# Designing a nanobody against the molybdopterin synthase sulfur carrier subunit

The target is the molybdopterin synthase sulfur carrier subunit: MFFLLYFAKSAEITGICSETISVPQEIKALQLWNEIETRHPILADVRNQVIFAVRQEYVELGDQLLLLQSGDEVAIIPPISGG

The starting nanobody, numbered sequentially along its chain, is: EVQLLESGGGLVQAGDSLRLSCAASGRTSRNYIIGWFRQAPGKEREFVAAILLIAGRAYYADSVKGRFTISRDNAKNTVYLQMNSLKPEDTAIYYCAAVSLEDLDEAYDGDAYAYWGQGTQVTVSS

Every structure and binding outcome here is a computed prediction, not a measurement.

## Leu101→Gly

What happens when CDR3's Leu101 becomes glycine? The variant is a far poorer predicted binder. Leucine packs against target Phe7, Ile77 and Pro78, while with glycine no reliable pose emerges. Removing the side chain probably leaves this hydrophobic patch uncovered.

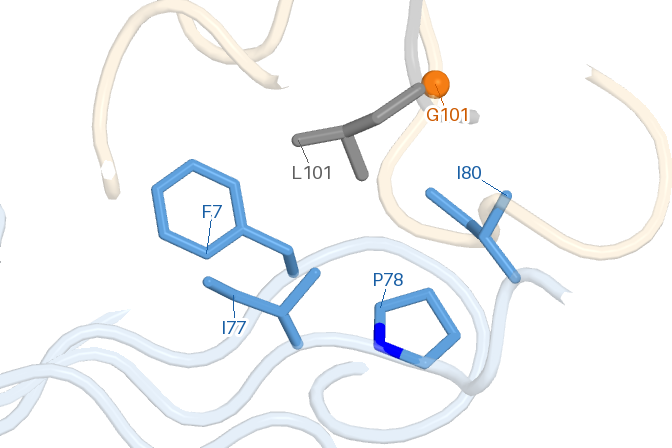
Leu101→Gly on the earlier pose, near target Phe7, Ile77 and Pro78, with the old side chain gray, the new orange and the target blue. Only one of the repeated predictions is pictured each time, with dashes for its possible hydrogen bonds; some don't hold up in repeat predictions, and the text doesn't count them.

## Arg57→Tyr and Tyr59→Glu

How do these two CDR2 swaps fare? They make a better predicted binder, which becomes the working design. Tyr57 keeps arginine's packing on target Ile51 and Tyr58 and adds Ile80, plausibly because a ring suits these nonpolar surfaces. Glu59 still touches target Ile80 but trades tyrosine's hydrogen bond to that backbone for one to Ser81. Binder Leu104 and Glu106 gain contacts while Ile33, Leu52 and Ala55 lose some, and neither swap can take sole credit.

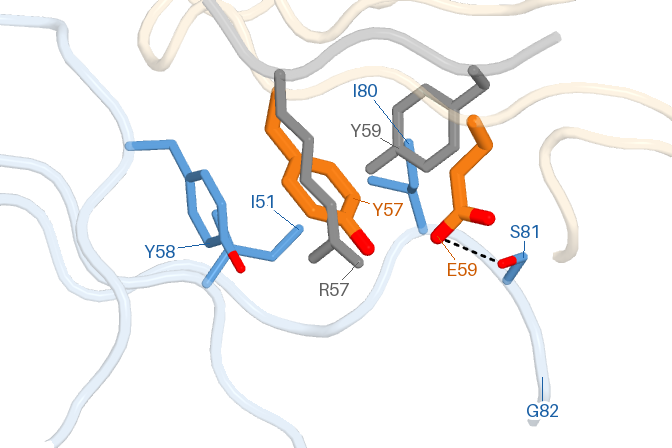
Arg57→Tyr and Tyr59→Glu beside target Ile51, Tyr58, Ile80 and Ser81.

## Ile54→Leu

Does it matter if CDR2's Ile54 becomes its isomer? Predicted binding is much poorer. Isoleucine sits against target Phe7, Gln56 and Ile77, but the leucine variant cannot be placed with confidence. Since only the branching differs, this spot seems to select for shape.

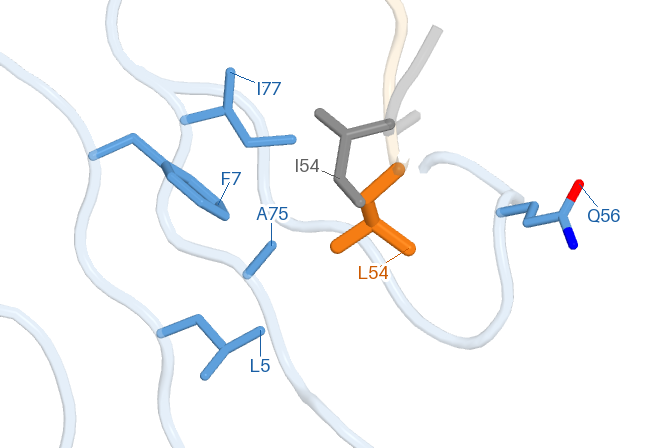
Ile54→Leu among target Phe7, Gln56 and Ile77.

## Ile54→Val and Ala55→Met

What about valine there, with methionine next door? This is also a far poorer predicted binder, with no dependable pose. Valine may underfill isoleucine's space, and methionine may crowd the backbone hydrogen bond between binder Ala55 and target Tyr58. Either could be responsible.

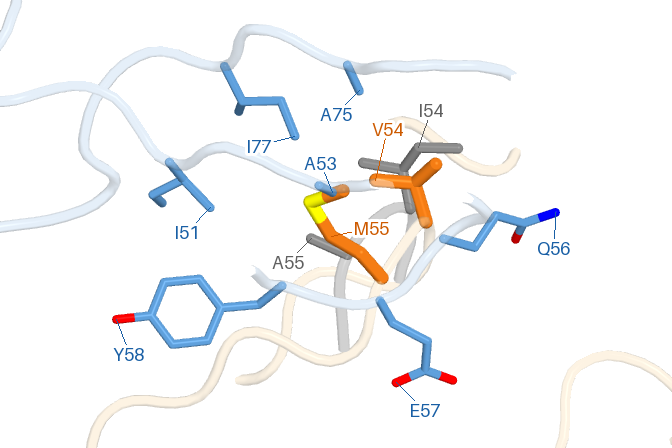
Ile54→Val and Ala55→Met on the earlier pose, near target Tyr58 and Ile77.

## Glu102→Ile

Can isoleucine stand in for CDR3's Glu102? The result is a much poorer predicted binder whose placement is uncertain. Glutamate rests against target Ala8, in a loop where exposed backbone may favor a polar partner.

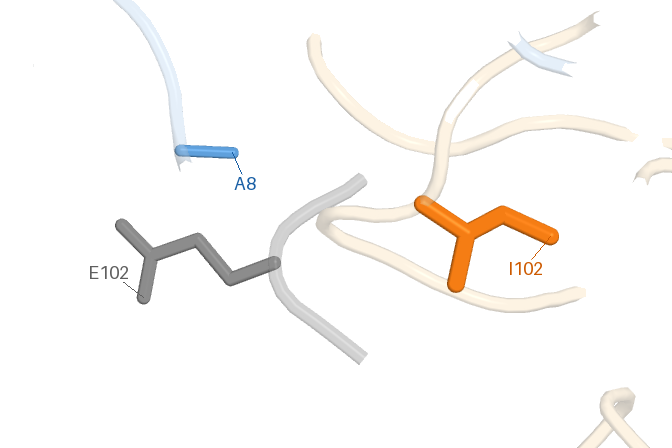
Glu102→Ile on the earlier pose, beside target Ala8.

## Glu102→Trp

And what does tryptophan do there? Again, predicted binding is far poorer, and no convincing complex forms. Two differently shaped hydrophobic residues give the same outcome, suggesting that glutamate offers target Ala8 more than packing.

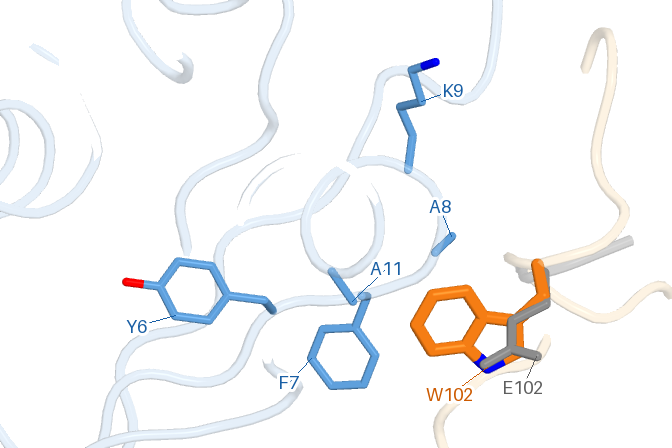
Glu102→Trp on the earlier pose, near target Phe7, Ala8 and Lys9.

## Gly56→Ala, Glu106→Asp and Tyr108→His

What comes of one CDR2 swap and two in CDR3? Together they yield a better predicted binder, and all three carry forward. Ala56 grazes target Gln56, as glycine does, and also Glu57. Asp106 and His108 keep their predecessors' packing on target Ser81, but the shorter aspartate loses a hydrogen bond to the Gly82 backbone. These contacts do not explain the gain.

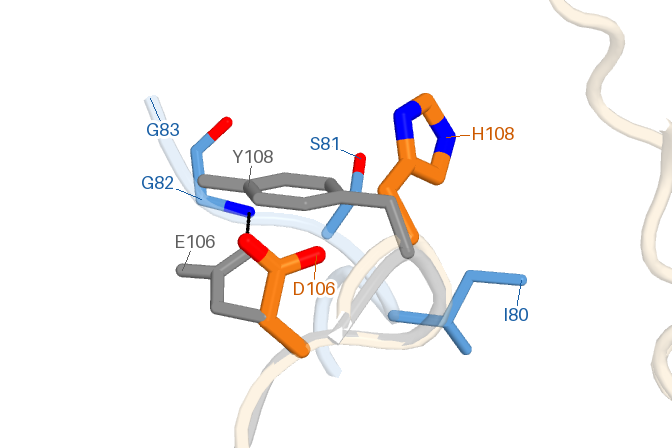
Glu106→Asp and Tyr108→His near target Ser81 and Gly82.

## Arg30→Pro, Glu59→Gln and Asp105→Glu

How does a swap in each CDR play out? The variant is a poorer predicted binder. Pro30 forfeits arginine's salt bridge with target Glu73. Gln59 preserves glutamate's contacts with target Ile80 and Ser81, while Glu105 loses aspartate's faint touch on Ile80. The missing salt bridge is the likeliest cost, though it is not isolated.

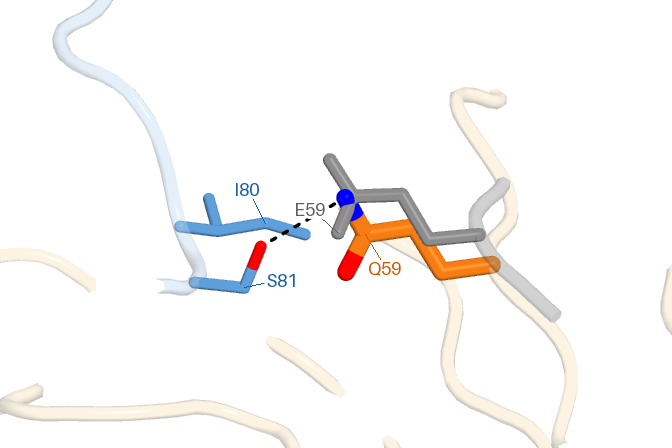
Glu59→Gln beside target Ile80 and Ser81.

## Ala56→Gly, Tyr57→Phe and Glu59→Tyr

What if two CDR2 positions revert and Tyr57 loses its hydroxyl? Predicted binding is poorer. Gly56 no longer brushes target Glu57, and Phe57 keeps target Ile51 and Tyr58 but misses Ile80. Tyr59 hydrogen-bonds to the target's Ile80 backbone instead of Ser81.

CDR3's contacts shift too. Binder Asp105 and Ala107 gain backbone bonds to target Ser81, but Ala107 lets go of target Ile80, and Glu102 loses a hydrogen bond to the target's Ala8 backbone. The exchange appears unfavorable overall.

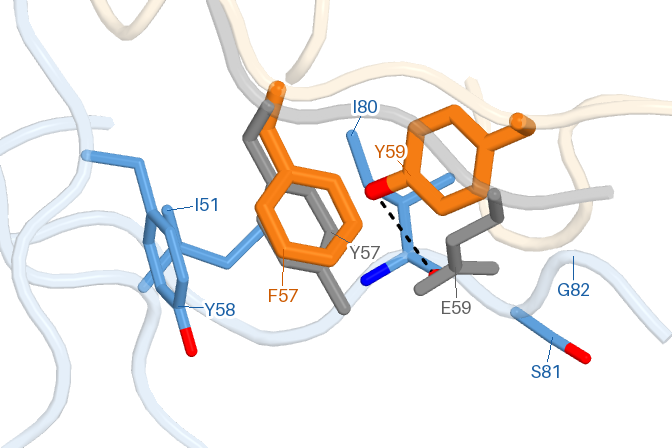
Tyr57→Phe and Glu59→Tyr near target Ile51, Tyr58, Ile80 and Ser81.

## Ala55→Leu and Leu104→Met

Where does this pairing of CDR2 and CDR3 swaps lead? To a far poorer predicted binder with no trustworthy pose. In the working design, Ala55 bonds backbone to backbone with target Tyr58, and Leu104 leans on target Ile80. Bulk at 55 is again a suspect, but again it comes with another swap.

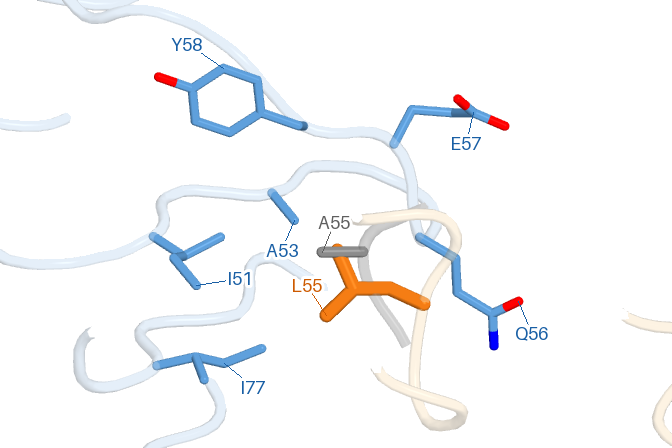
Ala55→Leu near target Ile51, Ala53 and Tyr58.

## Arg30→Lys and Leu104→Phe

How do lysine in CDR1 and phenylalanine in CDR3 compare? They give a poorer predicted binder. Lys30 retains the salt bridge to target Glu73, Phe104 still packs on target Ile80, and binder Ile33 joins it there. The contacts leave the decline unexplained.

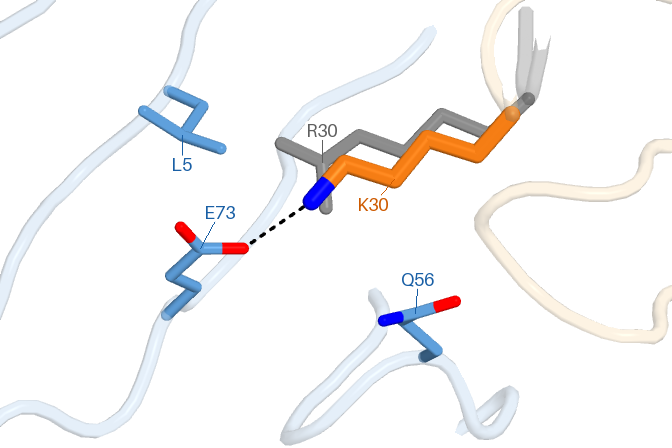
Arg30→Lys near target Gln56 and Glu73.

## Ala56→Lys and Leu101→Ile

What follows from a charge at 56 and different branching at 101? The variant is a poorer predicted binder. Ile101 keeps leucine's contacts with target Phe7 and Ile77. Lys56 turns alanine's light touch on target Glu57 into a salt bridge, but binder framework residue Arg72 loses both its own bridge to Glu57 and its hydrogen bond to the target's Gln56 backbone. Lysine may simply be displacing a useful partner.

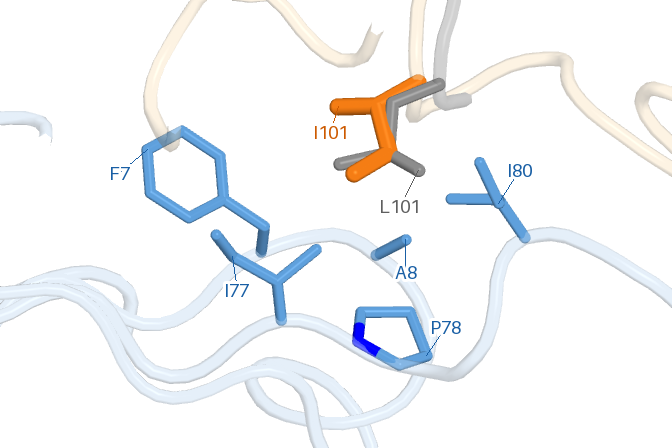
Leu101→Ile near target Phe7 and Ile77.

## Ile33→Val, Leu52→Gln and Asp106→Asn

What do a shorter side chain and two amides bring? Predicted binding comes out poorer. In CDR2, Gln52 keeps leucine's contacts with target Ile77 and Ile80 but loses Ile51, and a polar amide probably suits these isoleucines less well. In CDR1, Val33 only skims target Ile80, like its predecessor. Asn106 adds target Gly82 to its Ser81 contact, and binder Ala55 gains packing on target Tyr58, without offsetting the loss.

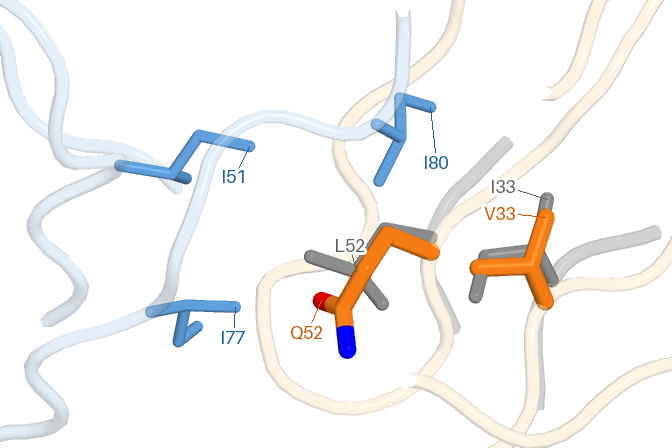
Leu52→Gln and Ile33→Val near target Ile51, Ile77 and Ile80.

## Leu52→Met

How does methionine alone do at 52? It makes a poorer predicted binder, despite touching the same target Ile51, Ile77 and Ile80. Contacts cannot explain this, though leucine's compact branch may fit better than a flexible chain.

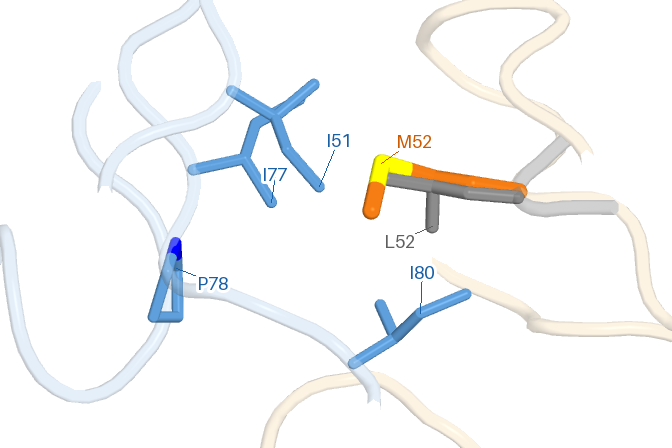
Leu52→Met among target Ile51, Ile77 and Ile80.

## Asp106→Glu

What happens when 106 returns to glutamate? This is a better predicted binder and the new working design. The longer side chain keeps its packing on target Ser81 and restores the hydrogen bond to the Gly82 backbone. The earlier three-swap gain therefore probably came from binder Ala56, His108 or both.

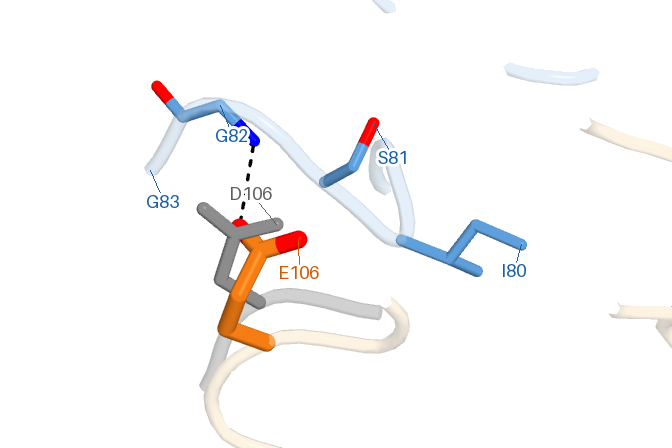
Asp106→Glu beside target Ser81 and Gly82.

## Ala55→Gly and Glu102→Phe

What is the effect of glycine at 55 with phenylalanine at 102? The variant is a much poorer predicted binder and finds no reliable pose. Glycine may loosen the backbone that pairs with target Tyr58, and phenylalanine's ring cannot replace glutamate's hydrogen bond to target Ala8. The earlier single swaps suggest that losing Glu102 could be enough.

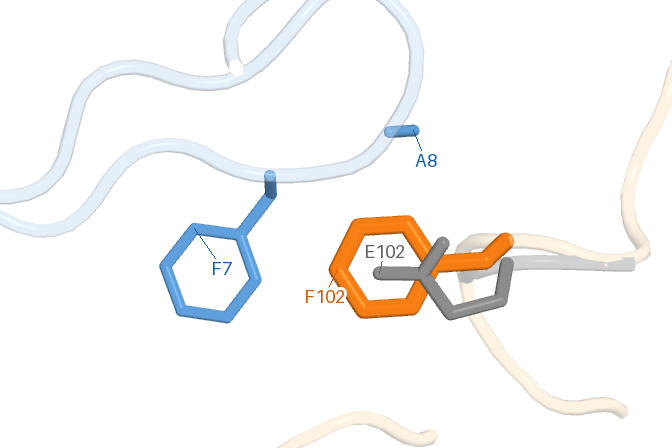
Glu102→Phe on the earlier pose, near target Phe7 and Ala8.

## Glu106→Lys

What does reversing the charge at 106 do? It produces a poorer predicted binder. Lysine touches target Gly82 but gives up the hydrogen bond there and the packing on Ser81, although binder Leu52 gains contact with target Ile80. Like the aspartate comparison, this suggests a need for a hydrogen-bond acceptor with enough reach.

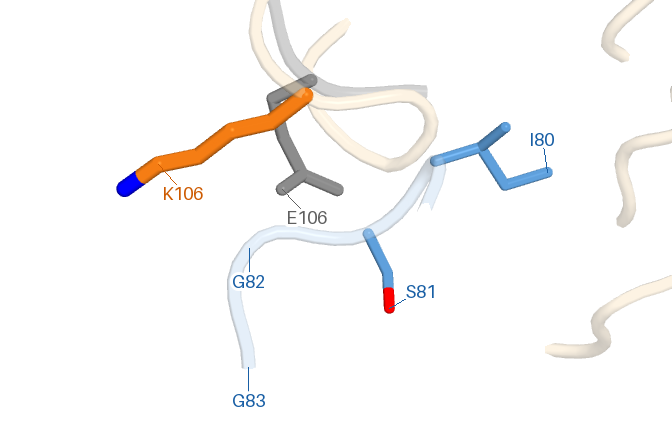
Glu106→Lys beside target Ser81 and Gly82.

## Asn31→Thr

How does threonine fare in place of CDR1's Asn31? The variant is a better predicted binder, and the swap is kept. Both residues pack on target Phe7, so the contacts do not reveal why. Threonine's methyl group may suit the ring better than an amide does.

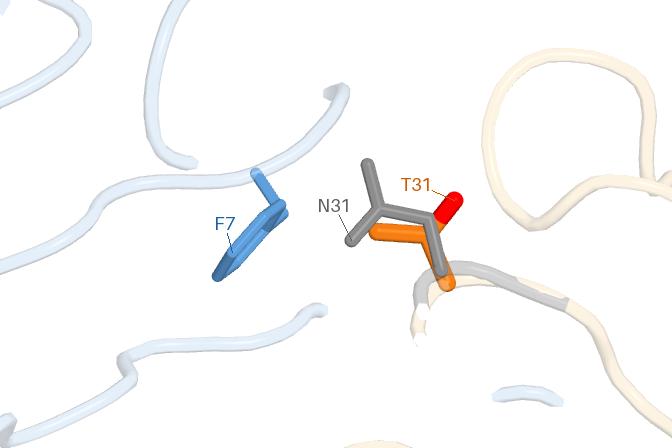
Asn31→Thr against target Phe7.

## The resulting design

The best design overall is: EVQLLESGGGLVQAGDSLRLSCAASGRTSRTYIIGWFRQAPGKEREFVAAILLIAAYAEYADSVKGRFTISRDNAKNTVYLQMNSLKPEDTAIYYCAAVSLEDLDEAHDGDAYAYWGQGTQVTVSS

It carries Asn31→Thr, Gly56→Ala, Arg57→Tyr, Tyr59→Glu and Tyr108→His. It is a far better predicted binder than the start, with a confidently modelled interface.

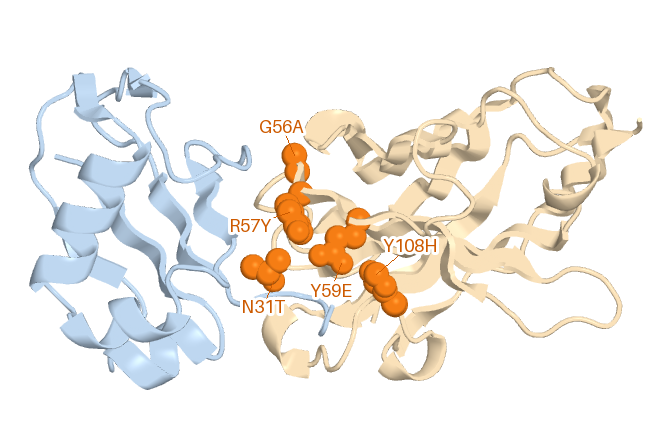
The final complex, with the target pale blue, the binder pale orange and the changed side chains as orange spheres.

## What this target wants

The predictions favor closely fitted side chains over the target's hydrophobic residues. Binder Thr31, Ile54 and Leu101 cover target Phe7, Leu52 and Leu101 meet Ile77, and Leu52 and Tyr57 meet Ile51. Binder Tyr57, Leu104 and Ala107 gather around target Ile80. Shape appears to matter, since even leucine at 54 or methionine at 52 is disfavored.

Around this core, the predictions favor well-placed polar partners. Binder Glu102, Glu59 and Glu106 hydrogen-bond to target Ala8, Ser81 and Gly82 respectively, with His108 also against Ser81. Binder Arg30 and Arg72 pair with target Glu73 and Glu57, while Ala55 and Ala107 make backbone bonds to target Tyr58 and Ile80.

The predictions argue against glycine at binder position 101, hydrophobic residues at 102, and aspartate or lysine at 106. Less certainly, because these swaps came with others, they also discourage replacing Ala55 or Arg30, or placing a lysine where it competes with Arg72.